# Binding a strand edge on nucleoside 2-deoxyribosyltransferase

How can a small protein satisfy the polar backbone of an exposed β-strand while covering the partly greasy, partly charged helix beside it? That is the problem this site poses on the nucleoside 2-deoxyribosyltransferase from Hansschlegelia. All structures and binding effects here are predicted by computation, not measured.

Target sequence: MKAYLAGPEVFLPDAAAIGREKKEICRTYGLEGLYPVDDSEPGEGSEAAQRIFAANDALIRSCDLVIANLTPFRSVSADVGTAFEVGMAFALGKSVFGYSNEPALLVDRVAQDGMLVEDFGGFDNLMLTQAVTGFVSSPNGRPLPLGDLAVFEACVAMAAQALGDLTQSQRRMAL

Starting binder, 71 residues: SLEEAKEFAIKLAELLEKLGYIVKKSSVEEKDGSKYIIFTNDDDDDDDDDYELRIQLDENGEIVKIIYQYR

Predicted starting complex, target first:
Amino acid sequence: MKAYLAGPEVFLPDAAAIGREKKEICRTYGLEGLYPVDDSEPGEGSEAAQRIFAANDALIRSCDLVIANLTPFRSVSADVGTAFEVGMAFALGKSVFGYSNEPALLVDRVAQDGMLVEDFGGFDNLMLTQAVTGFVSSPNGRPLPLGDLAVFEACVAMAAQALGDLTQSQRRMAL
Amino acid sequence: SLEEAKEFAIKLAELLEKLGYIVKKSSVEEKDGSKYIIFTNDDDDDDDDDYELRIQLDENGEIVKIIYQYR
């Protein structure tokens, strides 16, 4: 089973090390992790964007599921690129398992600014909360740094169990 | 089936506890034709830091969504 590892960690200075750790965690739960491509050179411009998009599009289309880091990134909501990839996977009929290192719900993160805030009790915008098959937040109700992998591991473990249980049920035959 | 879903929920709760999560009481609720298996540490009306593990089932007792979050 191949899992596309969506998330903004590719923007961190230690992105490569985080990617290797994520793949190792996936392996210990019987999954193959596919880490996003992000290999532009300074000055490469829109050709890099086209190439990176095409590569990640291919990874998502080839995967069996998505593990998505939905921790708020540079905003009160998940990384925009990650949210796009969740929507793409959902439309392709792939299961999406999301996590967040931020335990506060959306309504508690949005500043009072005179505009309506949706209040459905969700971790983020309803399009994300409804698109995921599973979601897990931090274990002690405390925020963790973006690169911390404890919640990622819990999400991988949950996804692997959900897929393993379905496989067992499918193997059971009525006699 | 509901029975298979309960077995899954117990295994998931044990897995999450091993990873440092609090997963205690459970109940089965039905609302609008959907059934839920819910774990929470609640209790008494204090809503600070309450967690909820909610497992949503379809009409056939198959798992369709799993959410662990706070408040």

The binder's strand 4 pairs with the target's Thr133 to Ser137, and its helix 1 lies along the target's Glu153 to Asp165. Each mutant is compared with the parent, the best design so far. Replaced residues always belong to the binder.

## The paired strand and its flanks

What follows from Lys65 to Gln in strand 4, with Arg71 to Tyr at the C-terminus? Computed binding holds level, and the parent stays. Gln65 keeps hydrogen bonds to the target backbone at Thr129 and Val132 but drops the one to Gln130. Tyr71 rests against target Leu105, which arginine only grazed, while binder Glu4 loses its salt bridge to target Arg172. Gains and losses may cancel.

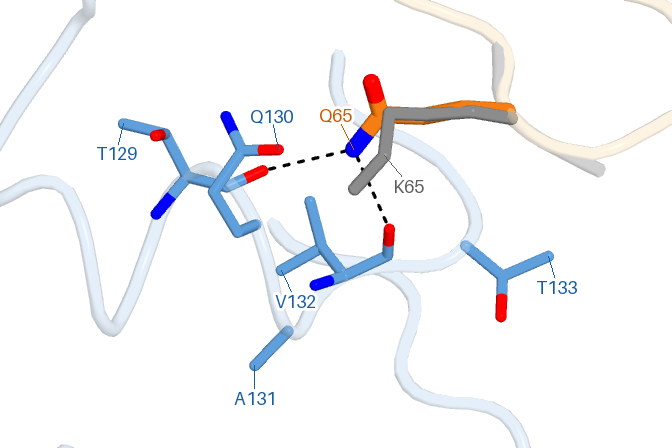
Lys65 to Gln near target Thr129, Gln130 and Val132, with the old side chain gray, the new one orange and target residues blue. Dashes in these pictures mark polar contacts in a single prediction; the text counts only contacts that most of the models share.

How does Gly20 to Ile, in the loop after helix 1, fare with Ile66 to Thr in strand 4? The pair is predicted to weaken binding greatly, and no reliable bound arrangement emerges. Gly20 lay just within reach of target Pro139, while Ile66 paired with the target strand and touched Met158. Either a crowded loop or a more polar strand could be responsible.

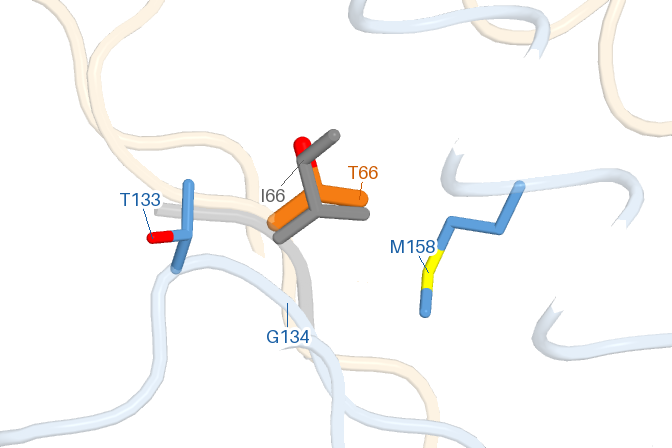
Ile66 to Thr beside target Thr133, Gly134 and Met158.

What about Glu4 to Leu in helix 1, with Tyr21 to Phe in the following loop? Predicted binding is about the same, so neither is kept. Leu4 cannot form the salt bridge to target Arg172. Phe21 lacks the hydroxyl that bonded to the target backbone at Ser137, but still covers Val136, Pro139 and Ala154 and adds Val151. The ring seems to matter more than its hydroxyl.

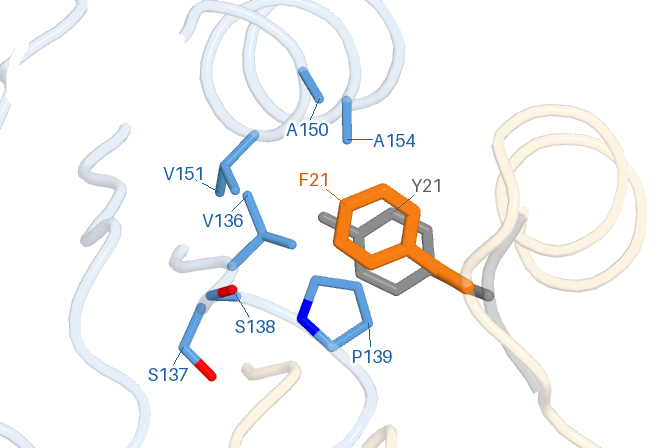
Tyr21 to Phe among target Val136, Pro139, Val151 and Ala154.

And if Ile66 to Thr comes with Glu4 to Gln? The mutant ties with the parent by the score and is set aside. The salt bridge goes again, while Thr66, β-branched like isoleucine, preserves the backbone pairing with target Thr133 and Phe135 and the contact with Met158. Since threonine is tolerated here, Ile20 becomes the likelier cause of the earlier predicted loss.

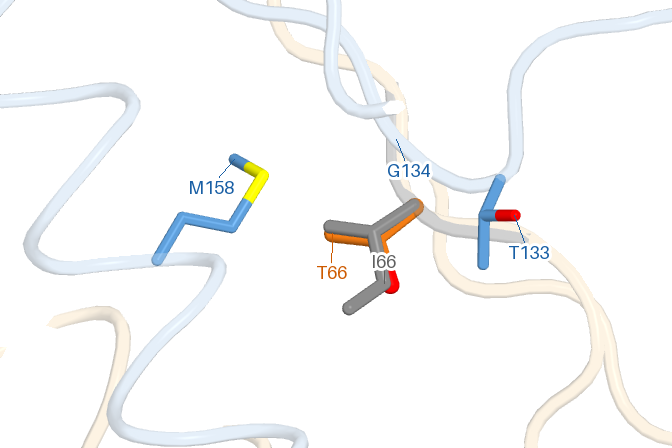
Ile66 to Thr with target Thr133, Gly134 and Met158.

What happens with Ile63 to Pro, just before strand 4, and Tyr70 to Lys at its far end? Computed binding goes up, and this mutant becomes the parent. Tyr70 lay along target Ser137, Ser138, Asn140 and Gly141; Lys70 lies against Leu105 instead. Binder Gly20 and Ile22 now make backbone hydrogen bonds to target Asn140, perhaps because the ring has made room. Pro63 only brushes target Leu166 but may stiffen its loop, so the credit cannot be divided.

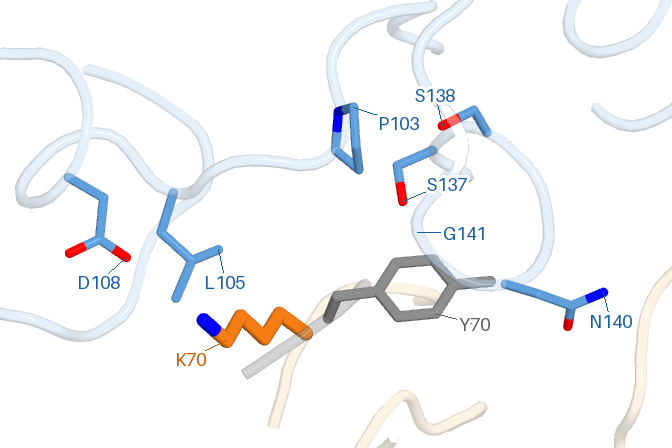
Tyr70 to Lys amid target Leu105, Asp108, Ser138 and Asn140.

## Helix 1 and the loop that follows

Two helix 1 positions change together, Phe8 to His and Leu12 to Ala: with what result? It is a large predicted loss. His8 gains a hydrogen bond to target Asp165 but gives up the phenyl ring's packing against Gln161 and Ala162, and Ala12 no longer reaches Met158. A new polar bond apparently cannot repay so much lost nonpolar contact.

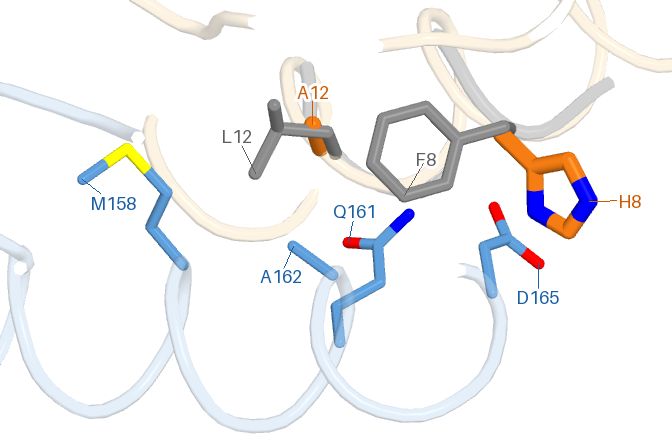
Phe8 to His and Leu12 to Ala facing target Met158, Gln161, Ala162 and Asp165.

How do Leu19 to Ile, ending helix 1, and Glu62 to Arg, in the loop before strand 4, compare with the parent? The mutant is far inferior by the score. Ile19 retains target Ala154 but loses Glu153, and the bonds from binder Gly20 and Ile22 to target Asn140 disappear. Branching near the backbone may disturb the helix end, although Arg62, which loses a faint contact with target Ser169, could contribute.

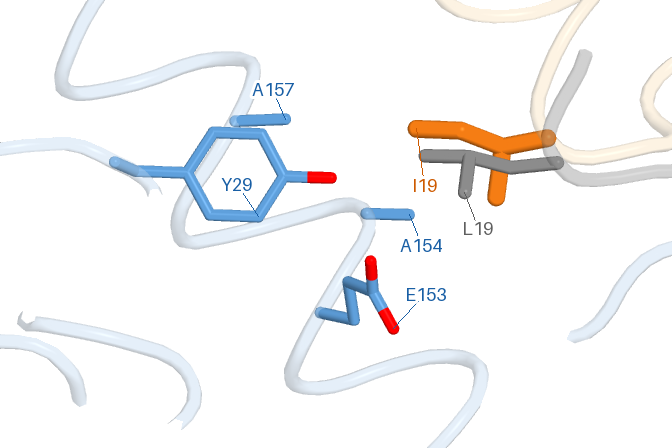
Leu19 to Ile opposite target Glu153, Ala154 and Ala157.

What comes of Tyr21 to Leu with Tyr68 to Trp in strand 4? Computed binding drops sharply. Leu21 makes no lasting contact where tyrosine spanned target Val136, Ser138, Pro139 and Ala154. Trp68 keeps the strand pairing but loses tyrosine's hydrogen bond to the target backbone at Asn140, and the binder loop releases Asn140 too. Leucine may fill the hollow poorly, or the larger indole may displace the loop.

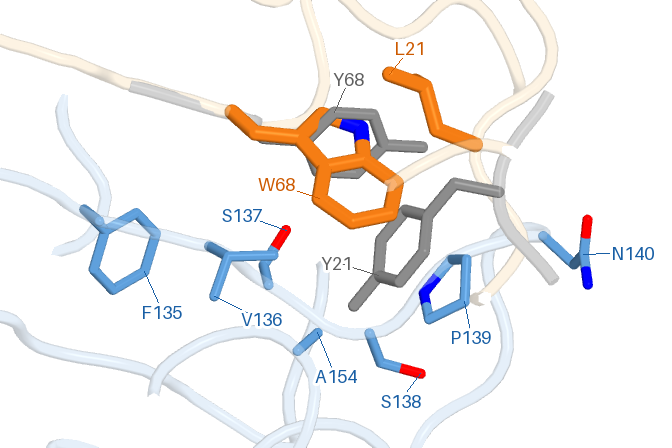
Tyr68 to Trp and Tyr21 to Leu around target Val136, Pro139 and Asn140.

Suppose Leu12 to Ala is paired with Pro63 to Ser. What then? This mutant is predicted to weaken binding severely. Ala12 makes a backbone hydrogen bond to target Gln161 but leaves Met158 uncovered, and Ser63 loses proline's light touch on target Leu166. Both Ala12 mutants fare badly, which suggests that this position needs bulk, though neither isolates it.

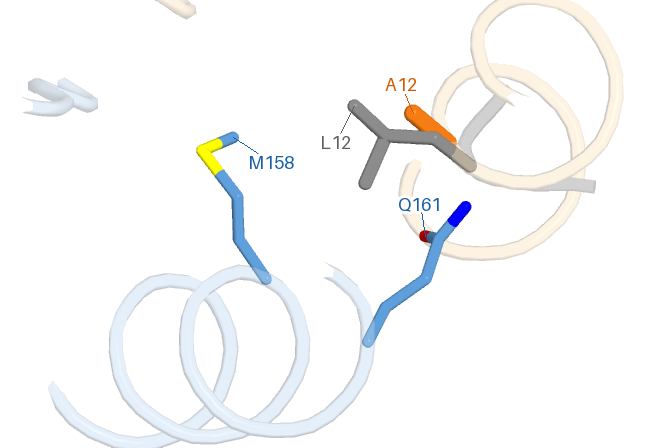
Leu12 to Ala across from target Met158 and Gln161.

What is the effect of Leu19 to Lys with Tyr68 to Glu? The predicted loss is large, with no dependable placement of the binder. In the parent, Leu19 lies against target Glu153 and Ala154, and Tyr68 covers Val136 and Ser137. Burying charges there would cost their hydration, a plausible explanation, though no new contacts are available to confirm it.

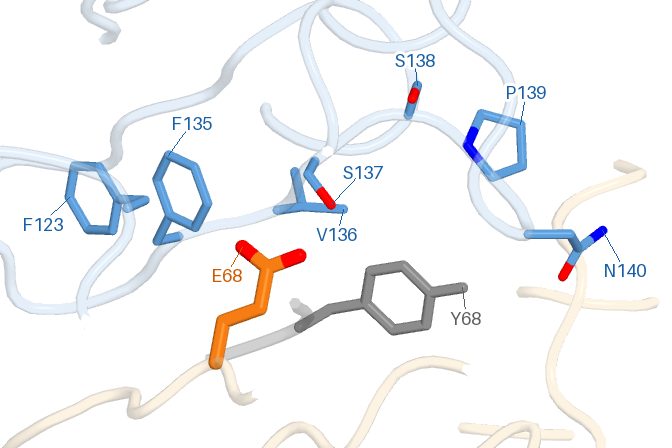
Tyr68 to Glu, laid onto the parent's pose, near target Phe135, Val136 and Ser137.

How does the loop respond to Tyr21 to Val and Ile22 to Thr? Computed binding goes down steeply. Val21 only skims target Pro139 and Ala154, while Thr22 and binder Gly20 both let go of target Asn140. Binder Tyr51 picks up target Ser138 and Pro139, evidently without compensating. Alongside the leucine and phenylalanine mutants, this points to an aromatic ring at position 21.

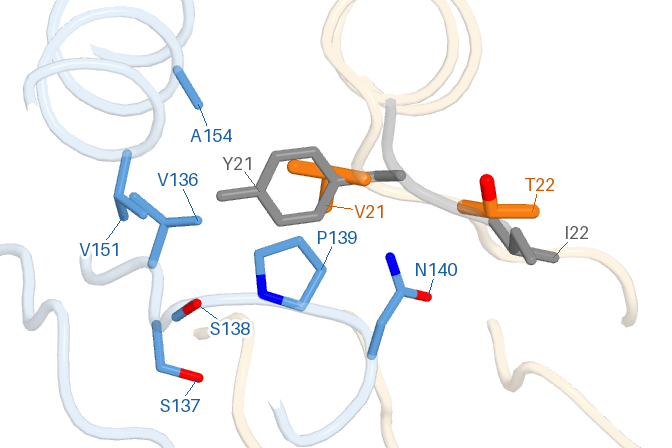
Tyr21 to Val and Ile22 to Thr beside target Pro139, Asn140 and Ala154.

## Along strand 4

What if Tyr68 to Leu accompanies the reversal Lys70 to Tyr? There is no clear predicted change, and the parent stands. Leu68 preserves the strand pairing and the contact with target Val136. Tyr70 hydrogen-bonds to the target backbone at Ser138, Asn140 and Gly141, while binder Gly20 and Ile22 lose Asn140. These look like alternative ways to hold the same target loop, so lysine is not essential at position 70.

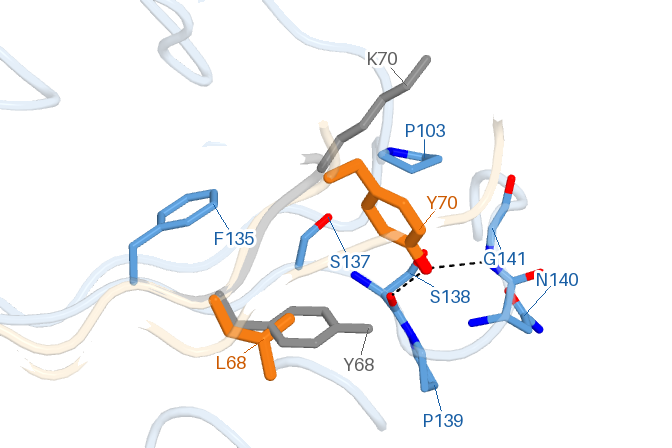
Lys70 to Tyr and Tyr68 to Leu along target Ser137, Ser138, Asn140 and Gly141.

Where do Glu4 to Asp and Lys65 to Trp leave the design? It is much inferior by the score. The shorter Asp4 misses target Arg172, but other mutants lose that bridge without penalty, so suspicion falls on Trp65. It loses the hydrogen bond to target Gln130 and shifts its packing from Val132 to Thr133, while the binder loop's bonds to target Asn140 break. Because glutamine also forgoes Gln130, the indole's bulk is the likelier problem.

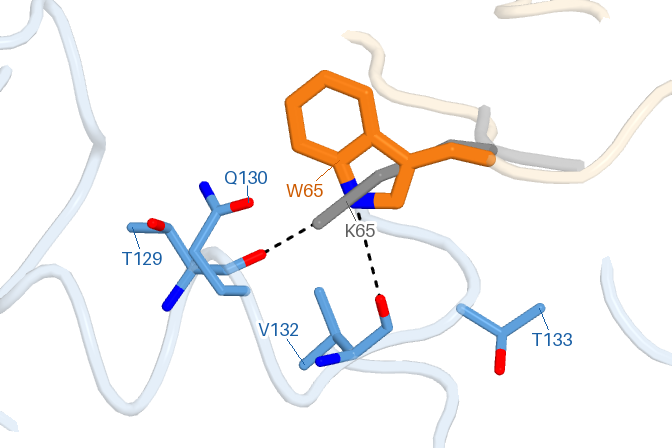
Lys65 to Trp near target Thr129, Gln130, Val132 and Thr133.

## The binder's framework and its contact face

What do Val23 to Phe, in the loop after helix 1, and Thr40 to Ser, in strand 2, bring? They are predicted to strengthen binding, and both pass into the new parent. Neither position holds the target before or after, but binder Leu16 now meets target Ala154. Altered internal packing may reseat helix 1, although the contacts do not establish the cause.

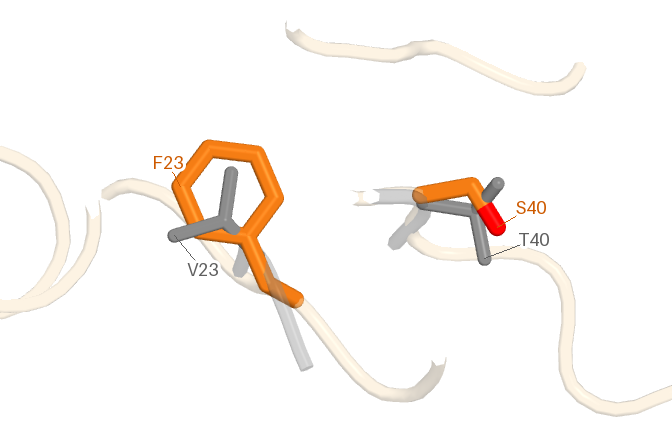
Val23 to Phe and Thr40 to Ser, with no target residue close enough to draw.

How about Ser27 to Thr in strand 1, with Asp45 to Pro in a loop? Computed binding is essentially unchanged, and neither is adopted. Both positions stay clear of the target. Binder Glu4 loses its bridge to target Arg172, again suggesting that this ion pair contributes little.

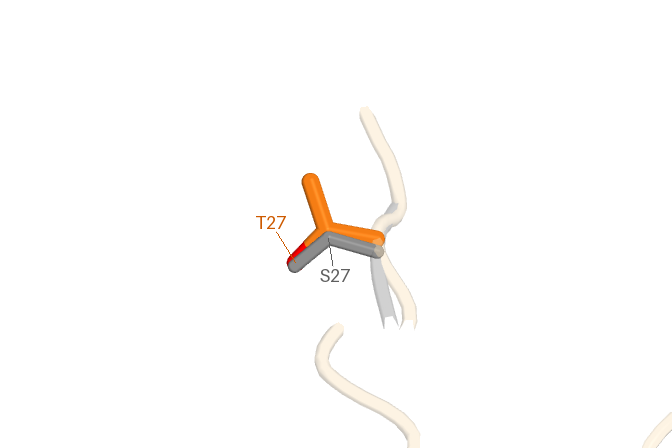
Ser27 to Thr, with no target residue nearby.

What results from Leu12 to Tyr with Ile66 to Asn? The combination is a predicted loss. Both new side chains still touch target Met158, and Asn66 keeps the strand pairing. However, position 12 loses its backbone bond to target Gln161, and binder Phe8 loses its packing against Gln161 and Ala162. The larger ring may lever the helix away, or asparagine may be too polar beside methionine.

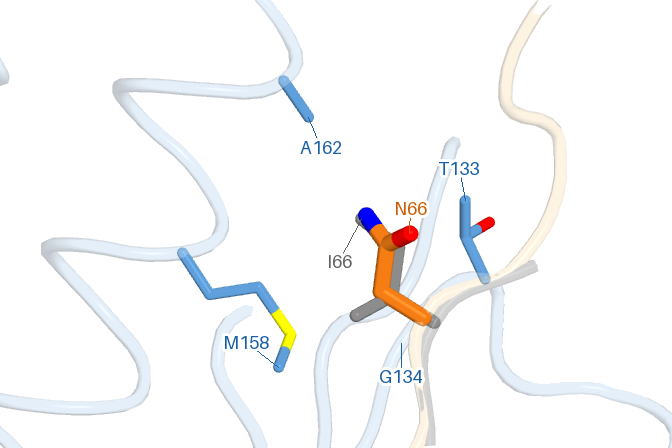
Ile66 to Asn near target Thr133, Met158 and Ala162.

What is the outcome of Asp58 to Asn and Gly61 to Asp, in the loop before strand 4? The score barely distinguishes this mutant from the parent, which is retained. Asn58 grazes target Ala174, and Asp61 finds no partner. Binder Pro63 gains target Met173 as the Glu4 salt bridge lapses, an apparently even exchange at the rim.

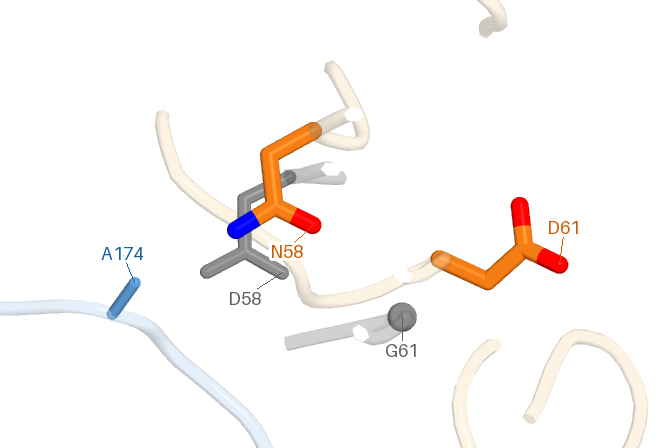
Asp58 to Asn and Gly61 to Asp near target Ala174.

What does Lys6 to Leu in helix 1 do alongside Gln56 to Arg in strand 3? Predicted binding stays about level, so the parent remains. Neither position engages the target, which probably explains the tolerance. Binder Tyr51 loses contact with target Pro103 at no evident cost.

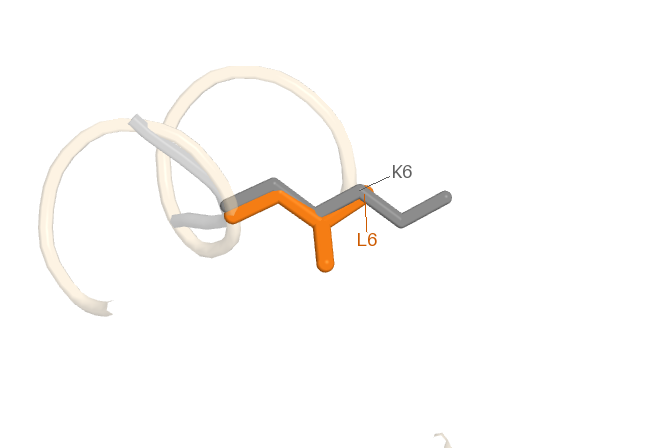
Lys6 to Leu, with no target residue in range.

## What this target wants

The best design carries Val23 to Phe, Thr40 to Ser, Ile63 to Pro and Tyr70 to Lys. It is far superior to the start by the score, and its interface is modelled with confidence.

Final binder: SLEEAKEFAIKLAELLEKLGYIFKKSSVEEKDGSKYIIFSNDDDDDDDDDYELRIQLDENGEPVKIIYQKR

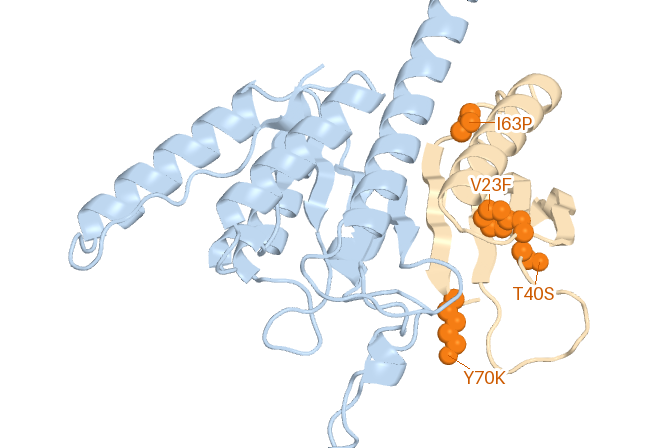
The final complex, with the target pale blue, the binder pale orange and side chains that differ from the start as orange spheres.

The predictions favor a binder strand that pairs through positions 66 and 68 with target Thr133, Phe135 and Ser137. Position 66 accepts isoleucine or threonine, and position 68 tyrosine or, alongside Tyr70, leucine. Position 65 suits a slender hydrogen-bond donor such as lysine or glutamine.

They also favor nonpolar side chains along the target helix: binder Phe8, Leu12, Leu15, Leu16 and Leu19. An aromatic ring at position 21 covers target Val136, Pro139 and Ala154. Target Asn140 is held by the backbone of binder Gly20 and Ile22, while Lys70 rests against target Leu105 and, in the final model, forms a salt bridge with Asp108. The bridge to target Arg172 appears optional.

Although every mutant carries paired replacements, the predicted losses counsel against shrinking positions 12 or 21, adding bulk at 20 or 65, and placing charges at 19 or 68.